# Fitting an antibody to a helical face of a monooxygenase

This site posed a problem of mixed chemistry: on a mostly helical surface, carboxylates and an arginine lay among leucines, a proline and polar side chains. A binder had to cover the nonpolar patches while giving nearby charges suitable partners. The target was an antibiotic biosynthesis monooxygenase from an Acidimicrobiaceae bacterium, possibly a single domain, and the binder was an antibody Fv.

Target: MQLIYFETVRDSHDNDDLHATAVADMRVLAEETDGFVQWRDRDEGLTYWGVVIFENEEAAVRWSTHPDHARIHNLAEGGLYASIRTIAFDSVRDKSYRDGA

Starting Fv: VH: DVQLQESGPSLVKPSQTLSLTCSVTGDSVSSKSWSWIRKFPGNRLEYMGFVNDNGFIEYNPSLKSRISITRDTSKNQYYLDLNSVTTEDTATYYCANINGDYWGQGTLVTVSA VL: DIVLTQSPATLSVTPGNSVSLSCRASQSVKLYLHWYQQKSHESPRLLIKYANKLESGIPSRFSGSGSGTDFTLSINSVETEDFGMYFCQQSQESIATFGGGTKLEIK

Backbone model:
């Protein structure tokens, strides 16, 4: 599996509506990508962060190279975000516990 | 301050390649995403394509067989090549950043026999 | 392609009056709609980005509203330097499209 950590930081709440729209778009694009596993996020006001998990690197690359993925990059270039960070991780171990339910 | 300037021929013959240069000053061509836009007689604007700061390129599907956009970071320029032009390619050509807050002055290119 | 339909095609106004220009999208562009002004022999000038965000250096008499498919550019108390062409542009798709424009002219 490949996990992508993402983080955006904004300077003010002036663009909350645009930020919310952009996040929703990126999430829909991820969910529509073959190999999508999970999206989890946290809104901490001006800092928004999360993880998106794909079955493999090929799926993550399809999402990150999709033409519509450029929108977040263009928003950053236009000053919506003070900073953006992404980190890709490969799974080394995958363990789960299932209660006898 | 970021400034853009188009340069190239003002007259091109049908079937030839139209080649334009956008010179960027005040920023690196690799730090922003750049586009080509043209305005036809009659005030119709057409978005031709772009190159991202990462070097990713996309073209308008209507031009995809004839268009090439490239950049040269050492000269701080990016380029438009439009192959096999016809009189219908007569337009004012603009370079701009993708978010549209910086534009060149525009260059009129006439395609005529 | 997303088609942007601007109306009216021409709008005649006396300086000092207020006007509204319409842009309608053939499908939702959410907030990804921008407004440009272009005067004769000039390059396009960005006025409003993302439906309602005033670009730096643009007079506050300009404002934008709308989302989805219906958008409005408003000019409160038109000044003589405001006459010219106005275009909307969507960036919902990676290859943008423009509206056909509204000409604002003196009445």
């Amino acid at each position: 599996m490949q996990l992508i950590y993402f983080e955006t930081v904004r300077d003010s709440h002036d663009n909350d509506d645009l930020h919310a729209t952009a996040v929703a778009d990126m999430r829909v694009l991820a969910e529509e990508t073959d190999g999508f596993v999970q999206w989890r996020d946290r809104d901490e006001g001006l800092t928004y962060w999360g993880v998106v998990i794909f079955e493999n690197e090929e799926a993550a690359v399809r999402w990150s190279t999709h033409p519509d993925h450029a929108r977040i990059h263009n928003l950053a270039e236009g000053g919506l975000y003070a900073s953006i960070r992404t980190i890709a991780f490969d799974s080394v171990r995958d363990k789960s516990y299932r209660d006898g339910a | 301050d970021v400034q853009l300037q188009e340069s190239g021929p003002s007259l091109v013959k049908p079937s030839q390649t139209l080649s334009l240069t956008c010179s960027v000053t005040g920023d690196s061509v690799s730090s922003k995403s750049w586009s080509w836009i043209r305005k036809f007689p009659g005030n119709r604007l057409e978005y031709m394509g772009f190159v991202n700061d990462n070097g990713f390129i996309e073209y308008n599907p209507s031009l995809k067989s004839r268009i090439s956009i490239t950049r040269d970071t050492s000269k701080n320029q990016y380029y438009l090549d439009l192959n096999s032009v016809t009189t219908e390619d007569t337009a004012t050509y603009y370079c701009a950043n993708i978010n549209g807050d910086y534009w060149g002055q525009g260059t009129l290119v006439t395609v005529s026999a | 392609d997303i088609v942007l339909t601007q109306s009216p095609a021409t709008l005649s106004v006396t300086p000092g009056n207020s006007v509204s220009l319409s842009c309608r999208a053939s499908q939702s562009v959410k907030l990804y709609l921008h407004w440009y002004q272009q005067k004769s022999h000039e390059s396009p000038r960005l006025l409003i980005k993302y439906a309602n965000k005033l670009e730096s250096g643009i007079p506050s008499r300009f404002s934008g509203s709308g989302s989805g498919t219906d958008f409005t550019l408003s000019i409160n108390s038109v000044e003589t330097e405001d006459f010219g062409m106005y275009f909307c542009q969507q960036s919902q798709e990676s290859i943008a499209t423009f509206g056909g424009g509204t000409k604002l002219e003196i009445k």

All structures and binding effects came from computation, not experiment. H: and L: mark the heavy and light chains, each numbered sequentially; residues without a prefix belong to the target. Each variant was built on the incumbent, the best design so far, and compared with it.

## 1. H:N99L, L:Y32I, L:S94P

H:N99 in CDR-H3 hydrogen-bonded to the N74 backbone. L:Y32 in CDR-L1 lay against T21, D25 and R71, hydrogen-bonding to D25, and L:S94 in CDR-L3 touched P67. Predicted affinity fell sharply. No reliable pose emerged, perhaps because leucine and isoleucine could make neither side-chain hydrogen bond.

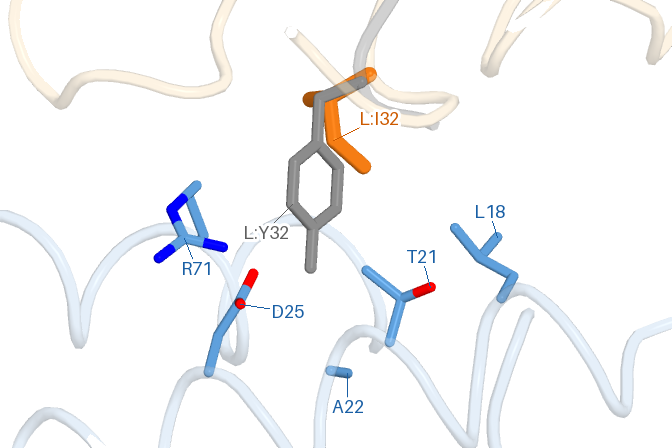
L:Y32I near T21, D25 and R71, with the old side chain gray, the new one orange and target residues blue. Throughout, dashed lines are the polar contacts of just the one model drawn; the text counts only contacts that most of the models share.

## 2. H:E58Q, L:K30R, L:K53R

H:E58 touched P67, and L:K30 formed a salt bridge with D25. L:K53 in CDR-L2 paired with D17 and hydrogen-bonded to N15 and the D14 backbone. The variant was expected to bind far less avidly than the incumbent.

H:Q58 still met P67. L:R30 kept its bridge but approached the like-charged R71, while L:R53 held only N15. The bulkier arginines apparently fitted less well, despite conserving charge.

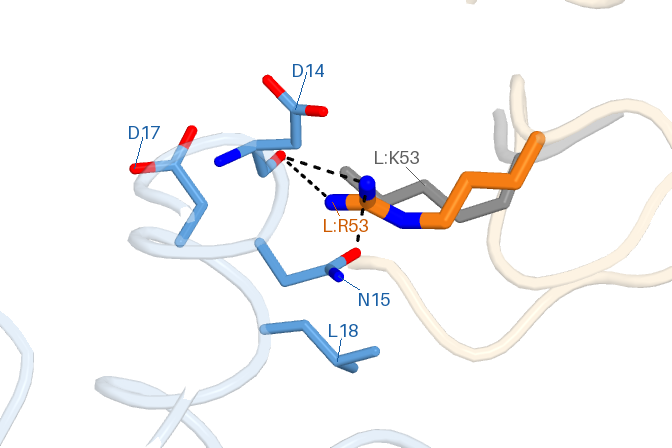
L:K53R beside D14, N15, D17 and L18.

## 3. H:N54F, L:Y50H

H:N54 in CDR-H2 had no steady contact; L:Y50 in CDR-L2 covered L18 and L75. The computed consequence for complex formation was a large loss. H:F54 reached H73 and L:H50 still met both leucines, so the contacts did not explain it. A smaller, more polar ring may have covered the leucines poorly.

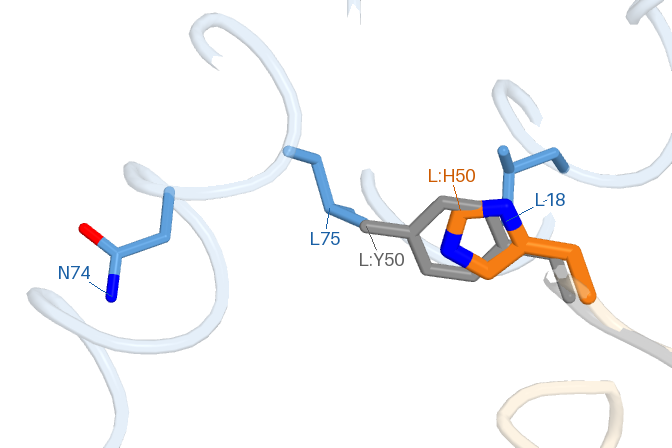
L:Y50H with L18, N74 and L75.

## 4. H:I98V, L:S94M

H:I98 in CDR-H3 rested against N74, and L:S94 against P67. This pair was flagged as probably tighter than the incumbent and was carried forward.

H:V98 only grazed N74, but L:M94 spanned P67 and D68, and the L:S91 backbone gained a hydrogen bond to R71. Methionine's flexible, nonpolar chain plausibly covered more surface, though neither mutation was tested alone.

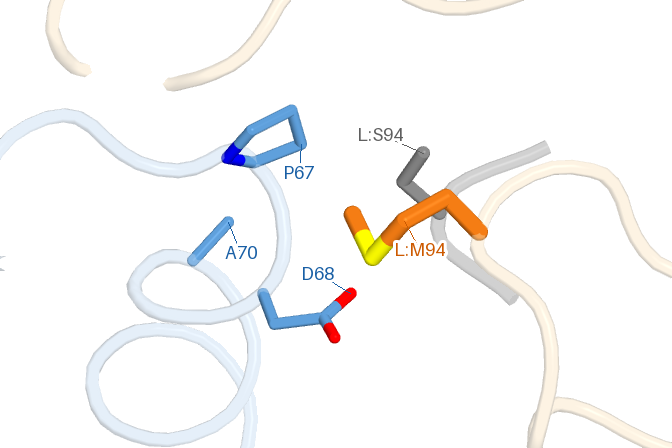
L:S94M beside P67, D68 and A70.

## 5. L:Y32D, L:N52D

L:Y32 lay across T21, D25 and R71, while L:N52 just brushed D17. Carrying both aspartates, the binder was predicted to attach much less firmly. It found no convincing pose. Besides removing the ring, the mutations probably set carboxylates against D25 and D17.

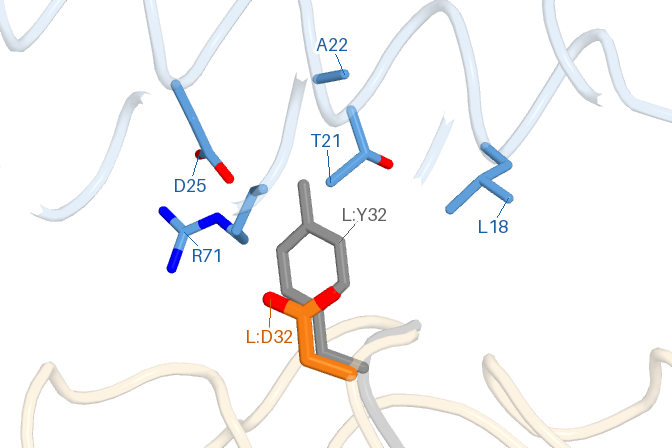
L:Y32D near T21, D25 and R71.

## 6. H:V98P, H:N99S, L:Y32F

H:V98 skimmed N74, H:N99 bonded to its backbone, and L:Y32 bonded to D25. Modelled affinity worsened greatly, and the pose was uncertain. Phenylalanine kept the ring without the hydroxyl, hinting that the D25 bond mattered, but proline and a shortened side chain in CDR-H3 could equally have been responsible.

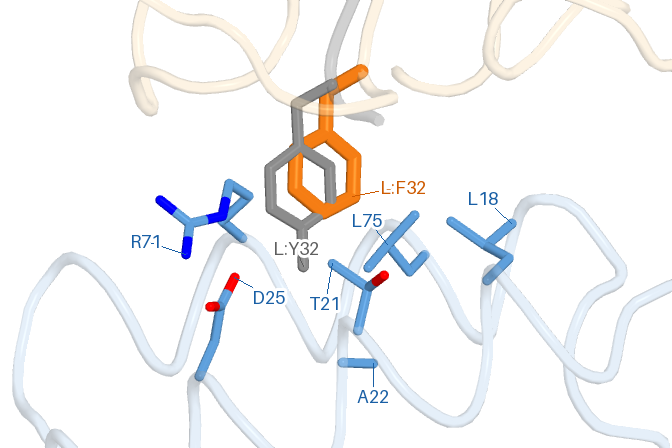
L:Y32F near T21, D25, R71 and L75.

## 7. H:K32Y, L:Y50M, L:K53Y

H:K32 in CDR-H1 touched E77, L:Y50 covered the two leucines, and L:K53 engaged D14, N15 and D17. The affinity prediction went steeply down. No dependable pose was available, but removing two positive charges beside acidic residues was a plausible cost.

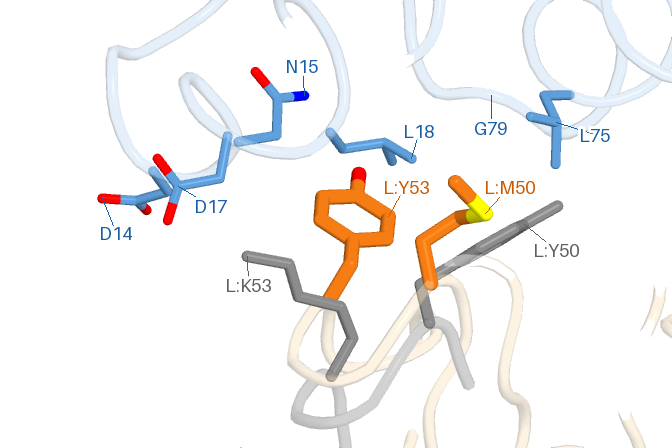
L:K53Y and L:Y50M with D14, N15, D17, L18 and L75.

## 8. L:L31P, L:Q92F

L:L31 touched D17, and L:Q92 hydrogen-bonded to R71 through its backbone. The variant was expected to bind about as avidly as the incumbent, which stayed in place.

L:P31 met T21 instead. L:F92 kept the backbone bond, which needed no particular side chain, and also leaned on R71. Gains may have offset losses, including the bond from L:K53 to D14.

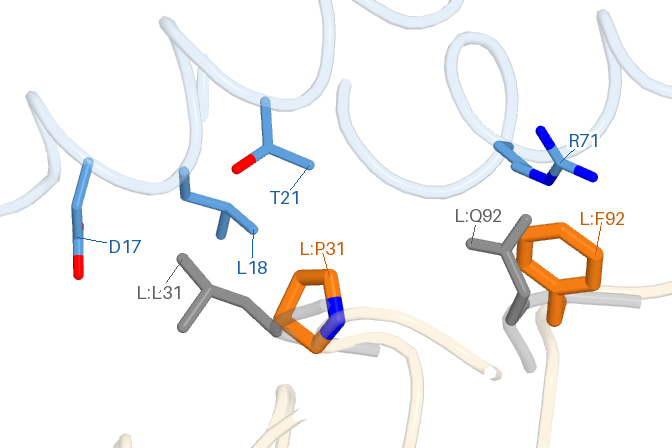
L:L31P and L:Q92F with D17, L18, T21 and R71.

## 9. H:K32M, L:Y32G, L:S91W

H:K32 met E77, L:Y32 spanned T21, D25 and R71, and the L:S91 backbone bonded to R71. For complex formation, the calculation gave a heavy loss. The binder had no credible placement; glycine presumably left a cavity, and tryptophan may have crowded R71.

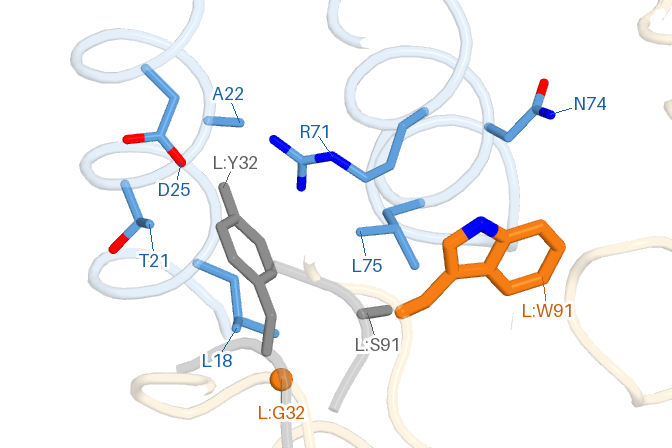
L:Y32G and L:S91W near T21, D25, R71 and N74.

## 10. H:D53G, H:V98R, H:N99F

H:D53 in CDR-H2 hydrogen-bonded to H73, while H:V98 grazed N74 and H:N99 bonded to its backbone. This set was flagged as probably far looser than the incumbent.

H:R98 bonded to the P67 backbone and paired with D68, and H:F99 contacted A70, R71 and N74. These additions apparently could not replace the lost hydrogen bonds to H73 and the N74 backbone.

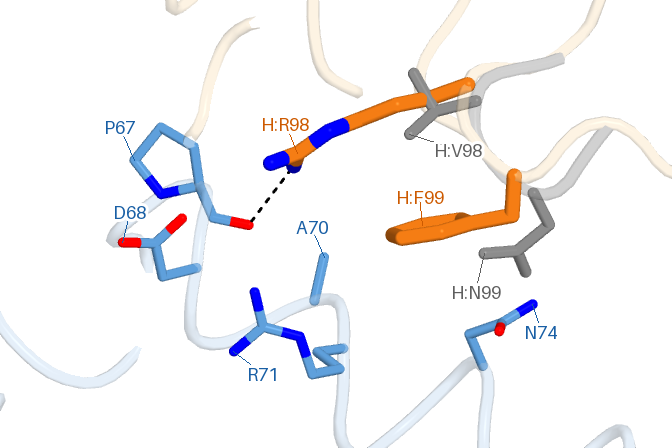
H:N99F and H:V98R with P67, D68, R71 and N74, the old binder laid onto the new pose.

## 11. H:D53S, L:M94D

H:D53 bonded to H73, and L:M94 covered P67 and D68. With these mutations, the binder was predicted to attach less firmly. H:S53 preserved the bond, whereas L:D94 put its charge beside D68, and the link from L:S91 to R71 disappeared. Repulsion was the likelier cause.

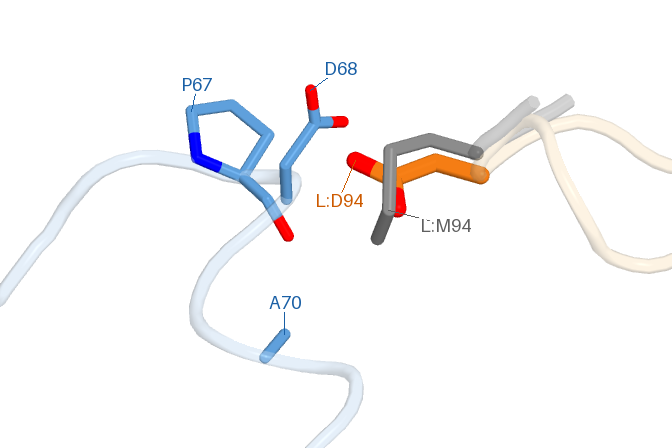
L:M94D beside P67, D68 and A70.

## 12. L:L31D, L:S91R, L:Q92I

L:L31 touched D17, and the backbones of L:S91 and L:Q92 both held R71. Computed affinity worsened markedly. No trustworthy pose resulted, possibly because aspartate faced D17 and arginine faced R71, creating like-charge pairs.

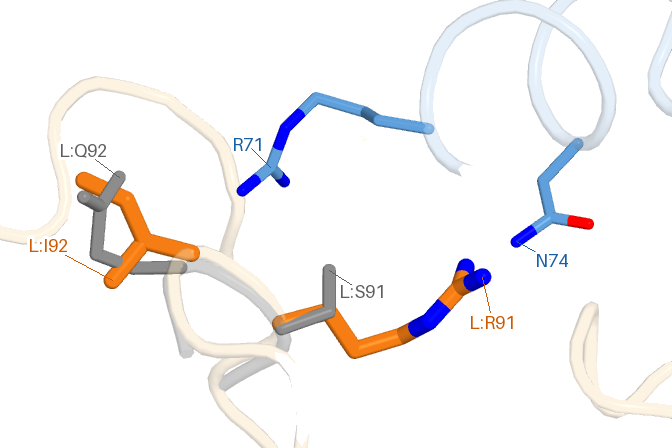
L:S91R and L:Q92I near R71 and N74, the variant laid onto the earlier design's pose.

## 13. H:D53P, L:L31K

H:D53 bonded to H73, and L:L31 rested against D17. Predicted affinity dropped a long way. L:K31 gained a salt bridge with D17, but H:P53 touched H73 without a hydrogen bond, and L:S91 released R71. Those losses, or proline's constraint on CDR-H2, may have outweighed the bridge.

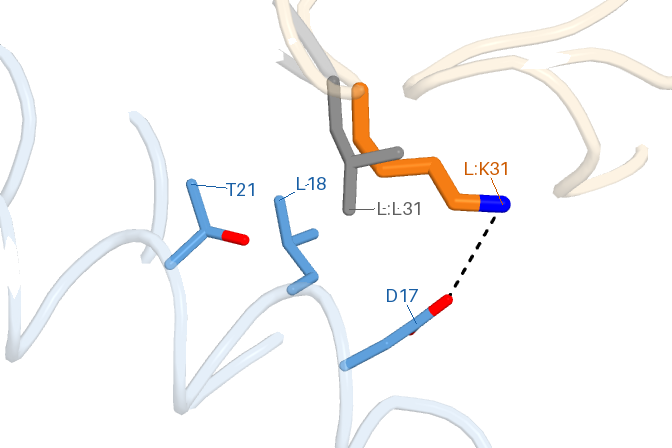
L:L31K with D17, L18 and T21.

## 14. H:N99D, L:M94D

H:N99 bonded to the N74 backbone, and L:M94 covered P67 and D68. The variant was expected to bind much less avidly than the incumbent.

H:D99 left N74 and merely brushed G78, L:D94 again neighboured D68, and L:Y32 and L:S91 lost R71. The drop exceeded that of variant 11, which shared L:M94D, suggesting that H:N99 mattered: its amide could donate a hydrogen bond, whereas a carboxylate could not.

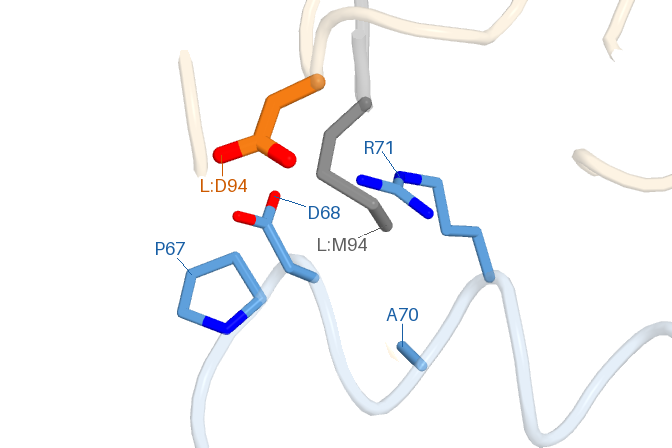
L:M94D with P67, D68, A70 and R71.

## 15. H:N54D, H:E58L, L:A96S

In the incumbent, none of H:N54, H:E58 and L:A96 made a steady contact. The computed effect on complex formation was a gain, and all three mutations were kept.

H:D54 met H73, H:L58 lay against P67, and L:S96 made no steady contact. H:F50 reached A70, and H:S33 switched its hydrogen bond from N74 to E77. Leucine plausibly suited the proline ring, and aspartate the polar histidine. Contact alone could not explain the gain, since H:F54 and H:Q58 had touched the same residues, and no mutation was isolated.

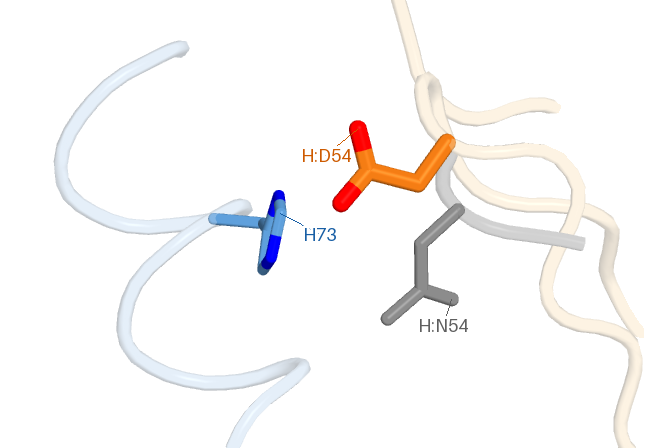
H:N54D beside H73.

## The resulting design

Variant 15 was the best overall, predicted to bind far better than the start. It carried H:N54D, H:E58L, H:I98V, L:S94M and L:A96S.

Final Fv: VH: DVQLQESGPSLVKPSQTLSLTCSVTGDSVSSKSWSWIRKFPGNRLEYMGFVNDDGFILYNPSLKSRISITRDTSKNQYYLDLNSVTTEDTATYYCANVNGDYWGQGTLVTVSA VL: DIVLTQSPATLSVTPGNSVSLSCRASQSVKLYLHWYQQKSHESPRLLIKYANKLESGIPSRFSGSGSGTDFTLSINSVETEDFGMYFCQQSQEMISTFGGGTKLEIK

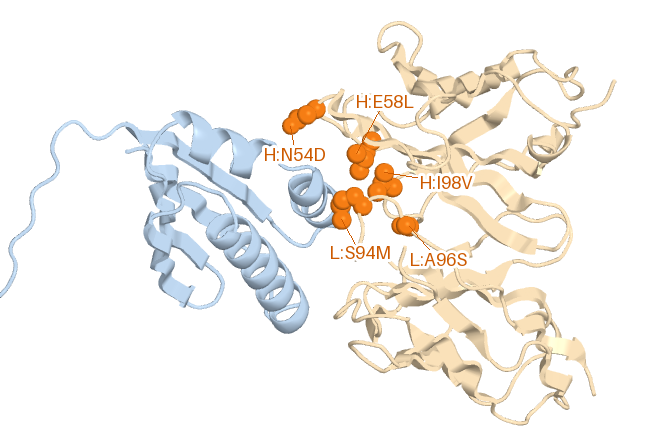
The final complex, target pale blue and binder pale orange, with side chains that differ from the start as orange spheres.

## What the predictions favored

On the light chain, the predictions favored lysines at L:30 and L:53 for D25 and D17, tyrosine at L:32 bonding to D25, and tyrosine at L:50 over L18 and L75. R71 was held by the L:92 backbone, where phenylalanine was tolerated alongside L:L31P.

On the heavy chain, they favored an amide at H:99 for the N74 backbone and small polar side chains at H:33 for E77 and H:53 for H73, with aspartate alongside at H:54. The P67, D68 and A70 patch suited nonpolar cover from H:F50, H:F56, H:L58 and L:M94.

They disfavored replacing L:Y32 or H:N99, adding carboxylates beside D17, D25 or D68, placing arginine near R71, and trading established hydrogen bonds for new contacts. Because mutations always came in groups, each preference remained an inference.